# A nanobody against ribonuclease P protein component

The target is the ribonuclease P protein component from Enterococcaceae.

Target sequence: MKKAYRIKKEKEFQQIIENKQSFANRNFIVYVYESPENTHFRVGLSVGKKVGNAVTRNYVKRLIRTSLYDMKGMIQPNYNIVLIARPQVINLSLEEVKKNIVHVFKLANLMK

Starting nanobody, numbered sequentially along the chain: EVQLVESGGGLVQAGGSLRLSCVASGITIDDDIMAWYRQPPGNERDWVATISDRGIYYADSVKGRFTVSRDNAKNTLYLQMNSLEPEDTATYYCWDAHEPIWGQGTLVTVSS

Predicted complex (target, then binder):
Amino acid sequence: MKKAYRIKKEKEFQQIIENKQSFANRNFIVYVYESPENTHFRVGLSVGKKVGNAVTRNYVKRLIRTSLYDMKGMIQPNYNIVLIARPQVINLSLEEVKKNIVHVFKLANLMK
Amino acid sequence: EVQLVESGGGLVQAGGSLRLSCVASGITIDDDIMAWYRQPPGNERDWVATISDRGIYYADSVKGRFTVSRDNAKNTLYLQMNSLEPEDTATYYCWDAHEPIWGQGTLVTVSS
């Protein structure tokens, strides 16, 4: 994922969370904030200690980023998103991670 | 079975201090994205501060006066409030983004 797609500032992160629009499945929680000026979506990842140690968390972050890169053209551009990984995500393959992100993004109306 | 319970509110004179506690049960708070909000009488719930694995961020109105911390051994989030002003009068709520879940609130009244 290019840096331009990342939520960089904590204020932006808080703005998305404060909107309180959340959607979930077993593996992910997504918070959404409409941003009409965007030319592409932006995303902040949260992979906490409940998921595992530092090695495990970095691995999960890579799976998520790979999945988002693969689907970037299918995601609505006018949103800023916080994607939280639930602990069960460690049991998923790359394909299953992608499938579950698509599923929660469909619940959130984030797919084109 | 998952609960957040705030305590430590009360009456305090302007210029005084209070420490609020938010004890979690049914979950481990670890490095969850958590926040303090407050609802002044007759007004909407306002954001006060957020803590995450990325750091701590404060609303401008409380920066320098309020400090968020957490003690994972006690599964507790804290809000240290110094130099309190009458406009800080509100019910204070703890929130965890990873459920999501709200506490029931604790009332803080700051008198002149």
């Amino acid at each position: 994922m290019k840096k331009a797609y990342r939520i960089k500032k904590e204020k932006e992160f808080q703005q998305i969370i404060e909107n309180k629009q959340s959607f979930a499945n077993r593996n992910f929680i997504v918070y959404v904030y409409e941003s009409p000026e965007n030319t592409h979506f932006r995303v902040g990842l949260s992979v906490g200690k409940k998921v595992g140690n530092a090695v495990t968390r970095n691995y999960v972050k890579r799976l998520i980023r790979t999945s988002l890169y693969d689907m970037k053209g299918m995601i609505q551009p006018n949103y800023n998103i916080v994607l939280i990984a639930r602990p069960q995500v460690i049991n998923l393959s790359l394909e299953e991670v992608k499938k579950n992100i698509v599923h929660v993004f469909k619940l959130a109306n984030l797919m084109k | 079975e998952v609960q957040l319970v705030e305590s430590g509110g009360g009456l305090v004179q302007a210029g005084g201090s209070l420490r609020l506690s938010c004890v979690a049960s049914g979950i481990t708070i670890d490095d969850d994205i958590m926040a303090w909000y407050r609802q002044p009488p007759g007004n909407e719930r306002d954001w006060v501060a957020t803590i995450s694995d990325r750091g701590i961020y404060y609303a401008d109105s409380v920066k320098g006066r309020f400090t968020v911390s957490r003690d994972n051994a006690k599964n507790t989030l804290y809000l240290q409030m110094n130099s309190l002003e009458p406009e800080d009068t509100a019910t204070y709520y703890c929130w965890d983004a990873h459920e999501p879940i709200w506490g029931q609130g604790t009332l803080v009244t700051v008198s002149s």

All structures and binding effects described here are computed, and none is measured.

## The three CDR loops

Round 1 makes the change Arg54→Ile in the binder's CDR2, where the arginine rests against target Phe13 and hydrogen-bonds to the backbone of target Leu45. With this change, the target is predicted to be engaged less well than by the incumbent, the best design so far. No reliable pose emerges, so losing that hydrogen bond is only a possible cause.

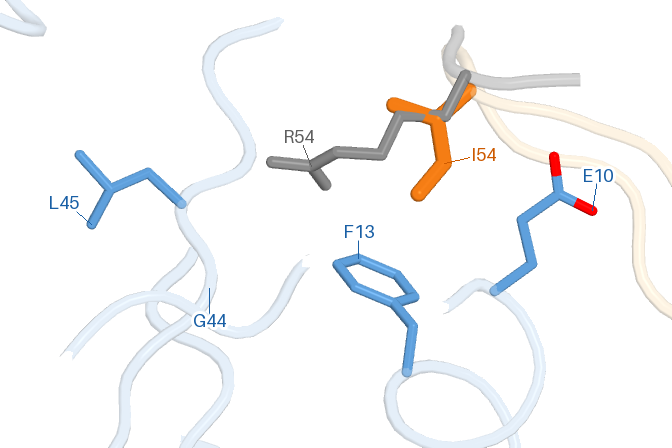
Arg54→Ile near target Glu10, Phe13 and Leu45, with the old side chain gray, the new one orange and target residues blue. In every panel, a dashed line is a polar contact in that particular model; the text counts only contacts that most of the models share.

Round 2 tries Asp32→Ile in CDR1, where the aspartate forms a salt bridge with target Lys50. The modelled binder falls far short of the incumbent and cannot be placed with confidence. Isoleucine has no charge to offer the lysine, which may be the problem.

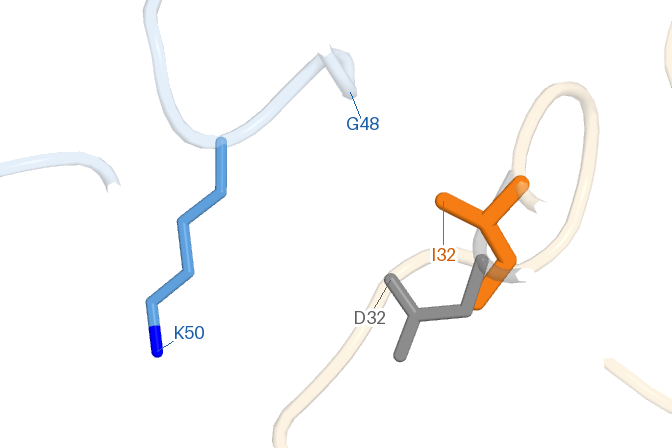
Asp32→Ile near target Gly48 and Lys50.

Round 3 brings His98→Phe to CDR3, where the histidine lies against target Ile84. Predicted binding is judged worse. The phenylalanine keeps Ile84 and also reaches target Lys50, Arg86 and Pro87, so the contacts do not explain the loss. Touching more of the target need not help.

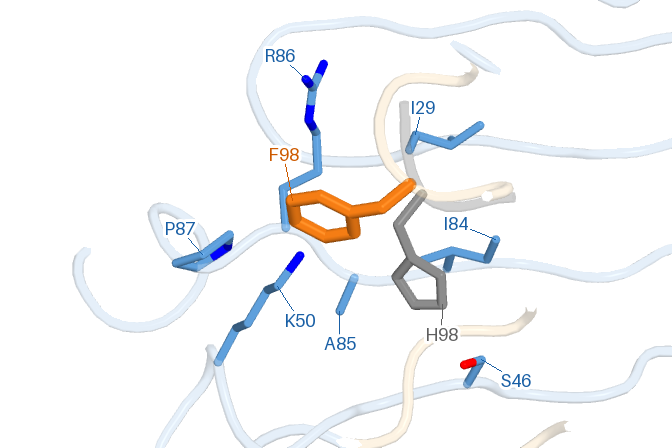
His98→Phe among target Lys50, Ile84, Arg86 and Pro87.

Round 4 combines Arg54→Tyr/Tyr57→Asp in CDR2. Arg54 contacts target Phe13 and Leu45, while Tyr57 covers target Glu10 and Lys11. The pair is expected to make an inferior binder. Tyr54 keeps Phe13 but not the bond to Leu45, Asp57 loses Lys11, and binder Ile33 leaves Phe13. Placing an acid beside Glu10 may also hurt, but the two changes cannot be separated.

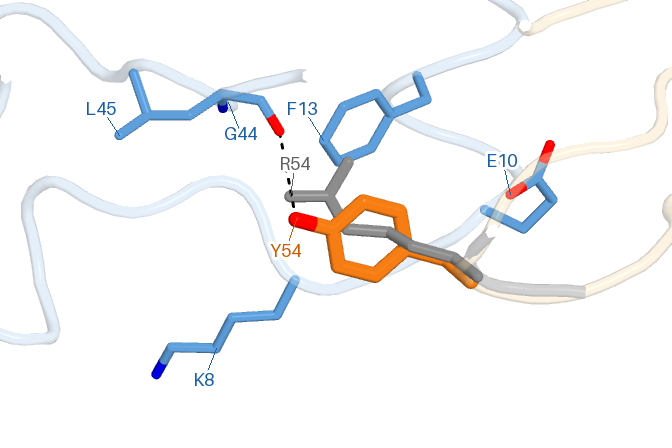
Arg54→Tyr near target Glu10, Phe13 and Leu45.

Round 5 pairs Asp30→Gly/Ala97→Ile. In CDR1, Asp30 only grazes target Lys50; in CDR3, Ala97 sits against target Tyr31 and hydrogen-bonds to it through the backbone. The variant is predicted to engage the target far less strongly, and it has no dependable pose. A looser CDR1 or a crowded CDR3 could be responsible.

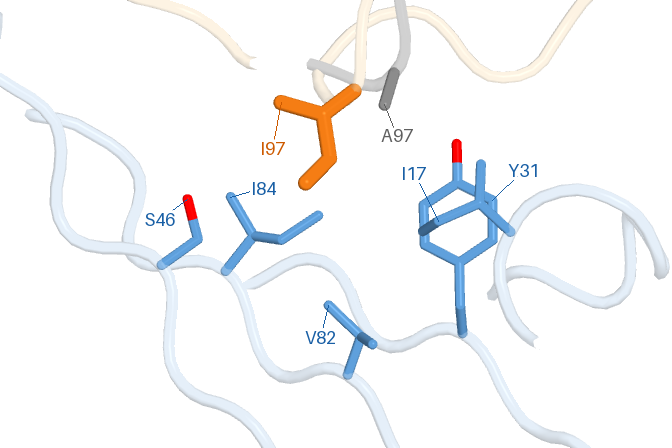
Ala97→Ile near target Ile17, Tyr31 and Ile84.

Round 6 tests Ile33→Leu at a CDR1 residue that touches target Phe13. Predicted affinity drops sharply, and the placement becomes uncertain. These side chains differ in branching rather than size, which suggests that shape matters here.

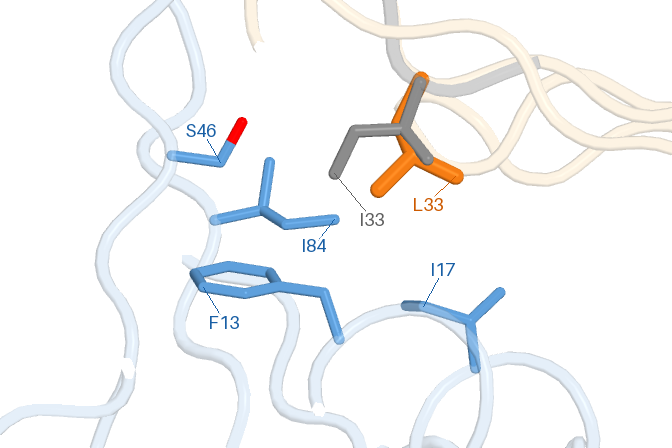
Ile33→Leu near target Phe13 and Ile17.

Round 7 makes Asp32→Thr/Trp95→Leu, replacing the partner of target Lys50 and a CDR3 ring that lies across target Ile17 and Tyr31. With both changes, modelled engagement is far poorer than the incumbent's, and no credible pose remains. The lost charge, the smaller hydrophobic surface or both may account for it.

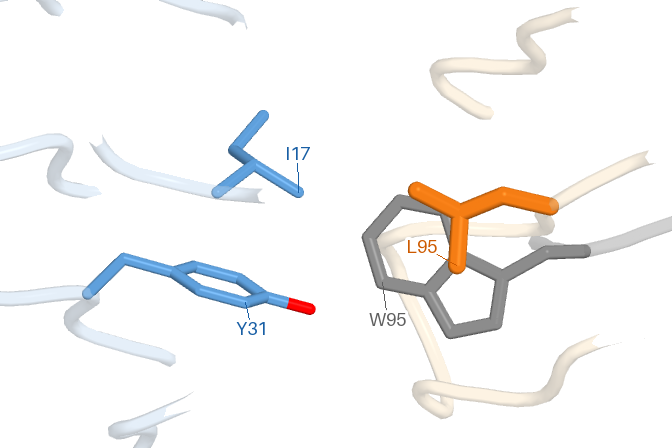
Trp95→Leu beside target Ile17 and Tyr31.

Round 8 tries Asp32→Glu, again at the salt bridge to target Lys50. The binder is predicted to underperform the incumbent by a wide margin, without a trustworthy pose. Glutamate keeps the charge but is one carbon longer, so the site probably needs aspartate's short reach as well.

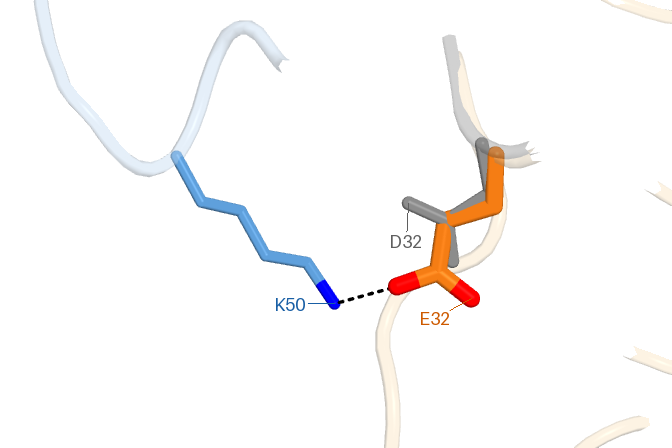
Asp32→Glu beside target Lys50.

## CDR2 and the target helix around Phe13

Round 9 introduces Ser52→Met in CDR2, where the serine makes no lasting contact with the target. Computed binding is judged better, and this variant becomes the incumbent. Met52 settles against target Glu10, Phe13 and Gln14, and the backbone of binder Gly55 bonds to Glu10. Binder Ile33 and Arg54 leave Phe13, and Arg54 gives up Leu45. The flexible, hydrophobic methionine seems to fill unused space against the helix, outweighing those losses.

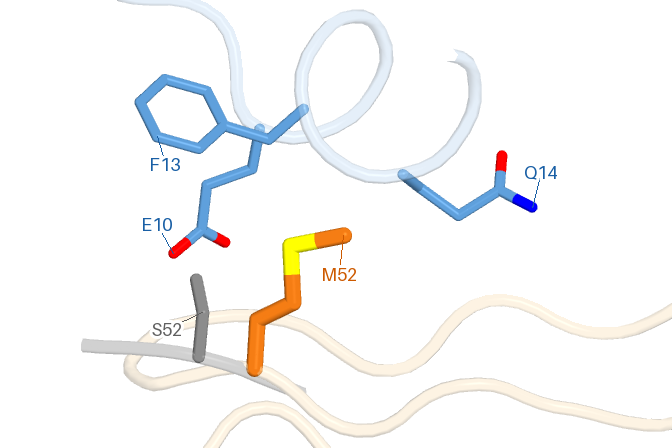
Ser52→Met against target Glu10, Phe13 and Gln14.

Round 10 follows with Met52→Tyr, replacing the side chain that spans target Glu10, Phe13 and Gln14. The change is expected to make a far inferior binder. Tyrosine touches and hydrogen-bonds to Glu10 but misses the other two. Binder Tyr37 gains a bond to target Lys20, while binder Thr50 loses its packing on Gln14 and Gly55 its bond to Glu10. A rigid ring probably cannot follow this surface as methionine does.

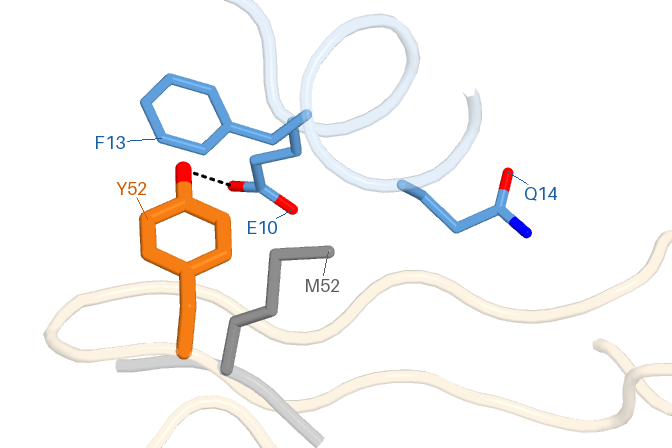
Met52→Tyr near target Glu10, Phe13 and Gln14.

Round 11 swaps charges with Asp32→Arg/Arg54→Asp. Asp32 pairs with target Lys50, and the backbone of Arg54 now bonds to target Glu10. The variant engages the target far less strongly in the prediction and finds no convincing pose. Each new residue could face a like charge, although the earlier results at position 32 suggest that losing Asp32 would be enough.

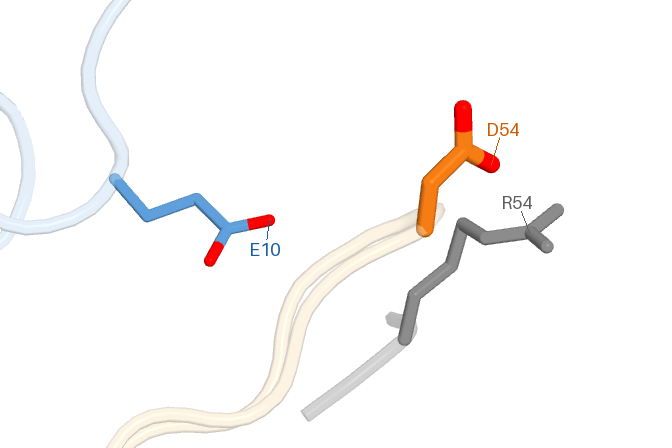
Arg54→Asp beside target Glu10.

## The target's Lys50, Ser22 and helix face

Round 12 tests Thr28→Asp in CDR1, where the threonine's backbone hydrogen-bonds to target Lys50. Predicted affinity goes down. The bond survives and binder Arg54 gains contact with target Glu10, so the contacts offer no clear reason. The added acid forms no salt bridge with the lysine.

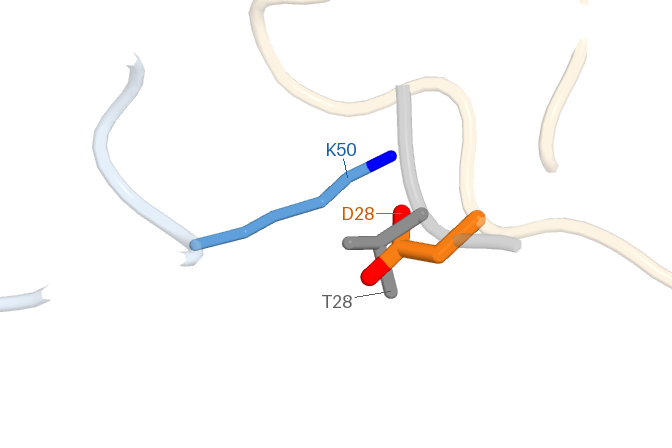
Thr28→Asp beside target Lys50.

Round 13 combines Arg54→Ile/Pro100→Arg. Arg54 has its backbone bond to target Glu10, while Pro100 in CDR3 just brushes target Ser22 and Tyr31. With these changes, the target is predicted to be engaged better, and both join Met52 in the incumbent. Ile54 lies against target Glu10 and Phe13, and Arg100 hydrogen-bonds to Ser22 and rests on Tyr31. Among other shifts, binder Tyr37 bonds to target Lys20 and binder Trp47 leaves target Glu18.

Ile54 was unfavorable alone in round 1, so either Met52 has altered its surroundings or Arg100 more than compensates. This round cannot tell which.

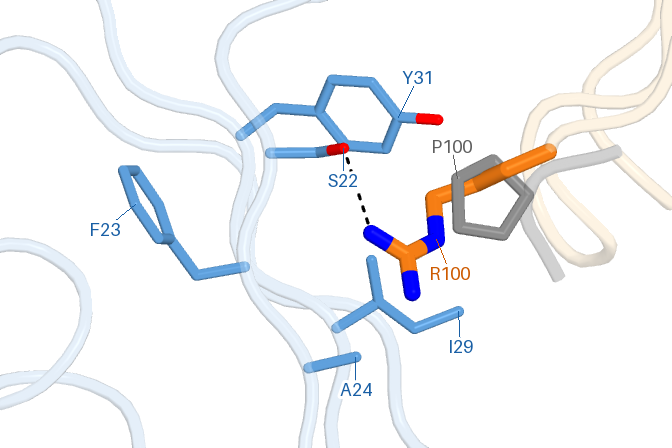
Pro100→Arg near target Ser22, Ile29 and Tyr31.

Round 14 makes Tyr57→Arg in CDR2, where the tyrosine now touches target Lys11 and Gln14. The modelled binder outperforms the incumbent, and Arg57 is carried forward. It runs along target Glu10, Lys11 and Gln14 and hydrogen-bonds to Gln14, while binder Thr50 loses its own bond there. Binder Ile33 meets target Ile17, Trp47 regains Glu18, and Met52 regains Gln14. A flexible polar residue may suit this edge better than a ring.

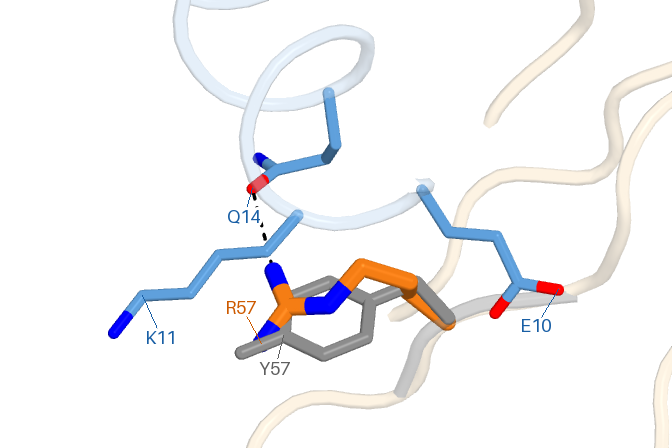
Tyr57→Arg along target Glu10, Lys11 and Gln14.

## CDR3 and CDR2 across the strands and helix

Round 15 tries Ala97→Ile alone, at the residue that rests on target Tyr31 and bonds to it through the backbone. Predicted binding is judged far worse. Ile97 keeps both contacts and adds target Ile17, and binder His98 bonds to target Ser46. However, binder Tyr37 loses its bond to target Lys20, and Met52 and Arg57 loosen their hold on target Gln14. The extra bulk may shift the whole binder, which would also fit round 5.

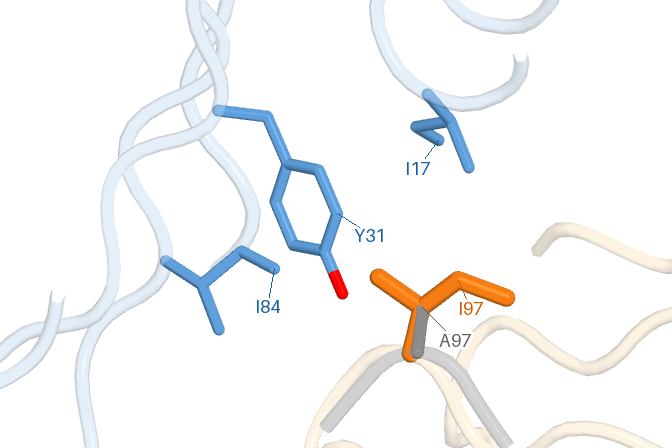
Ala97→Ile near target Ile17, Tyr31 and Ile84.

Round 16 tests Arg57→Ser, removing the side chain that spans target Glu10, Lys11 and Gln14. The binder is expected to be about on par with the incumbent, which keeps Arg57. Serine only skims those residues, Met52 loses Gln14, and binder Lys63 comes near the like-charged target Lys11. Arginine's contacts therefore seem dispensable, and the gain in round 14 may owe more to removing tyrosine.

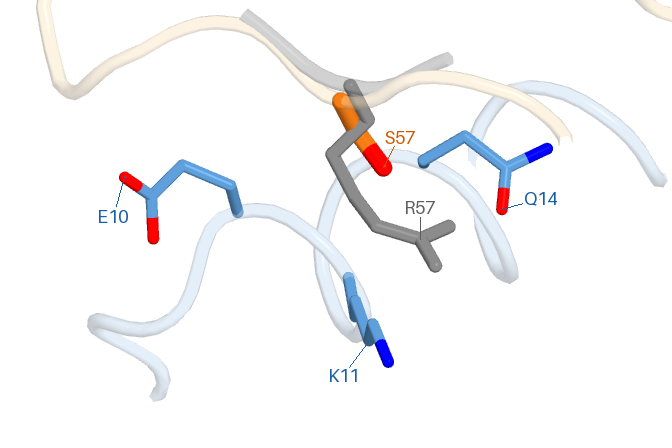
Arg57→Ser near target Glu10, Lys11 and Gln14.

Round 17 makes Ile54→Ser/Gly55→Asn. Ile54 covers target Glu10 and Phe13, while Gly55 hardly reaches Glu10. The variant is predicted to engage the target less strongly. Ser54 keeps no stable contact, whereas Asn55 touches and hydrogen-bonds to Glu10. The new bond may not repay the lost packing, or the loop may need glycine's flexibility.

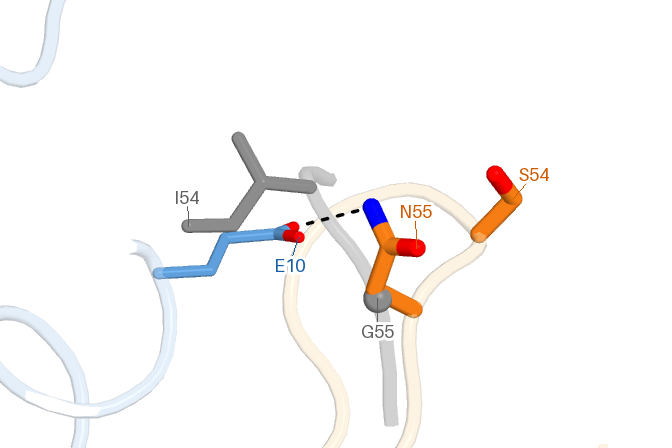
Ile54→Ser/Gly55→Asn near target Glu10, with the old binder laid onto the new pose.

Round 18 applies Ile54→Glu/Arg100→Pro, replacing the residue on target Glu10 and Phe13 and the one bonded to target Ser22. Computed affinity falls steeply. Glu54 only grazes the like-charged Glu10, and Pro100 makes faint contact with Ser22 and target Tyr31. Repulsion, lost packing and the missing hydrogen bond could all contribute.

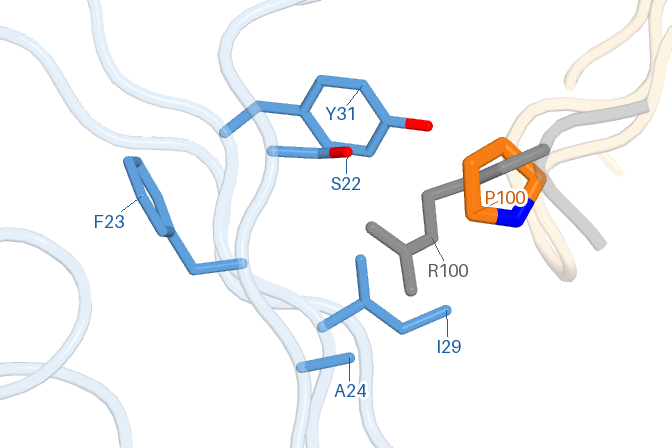
Arg100→Pro near target Ser22, Ile29 and Tyr31.

## The whole interface

The best design comes from round 14 and carries Ser52→Met/Arg54→Ile/Tyr57→Arg/Pro100→Arg. It is predicted to bind far better than the starting nanobody, with a confidently modelled interface.

Final sequence: EVQLVESGGGLVQAGGSLRLSCVASGITIDDDIMAWYRQPPGNERDWVATIMDIGIRYADSVKGRFTVSRDNAKNTLYLQMNSLEPEDTATYYCWDAHERIWGQGTLVTVSS

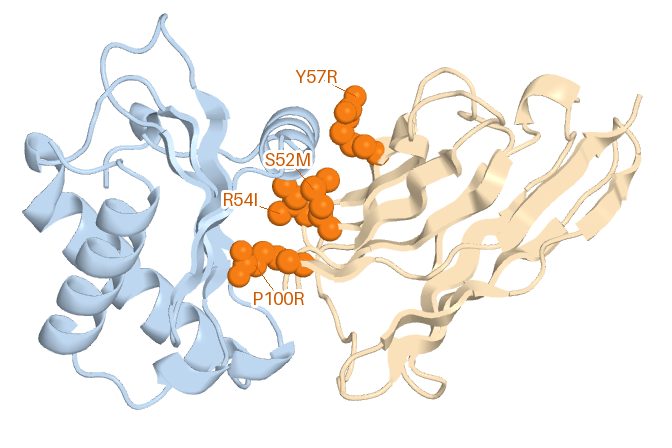
The final complex, with the target pale blue, the binder pale orange and the side chains that differ from the start as orange spheres.

At target Lys50, the predictions favor a short acid, binder Asp32; even glutamate does not substitute. Against the target helix at Glu10, Phe13 and Gln14, they favor flexible, hydrophobic Met52 over serine or tyrosine. Binder position 57 accepts arginine or serine. Ile54 and Arg100, the latter reaching target Ser22, are favored together once Met52 is present, though their separate shares are unknown.

Around target Ile17, Tyr31 and Ile84, the predictions favor keeping the binder's branched Ile33, small Ala97 and polar His98. The broad ring of binder Trp95 also belongs to this patch, but it was replaced only alongside Asp32.

The predictions argue against altering Asp32, adding bulk at binder position 97, placing tyrosine at 52 or phenylalanine at 98, and adding an acid at 28. Acids at binder positions 54 and 57, near target Glu10, also deserve caution, although each was tried only with a second change.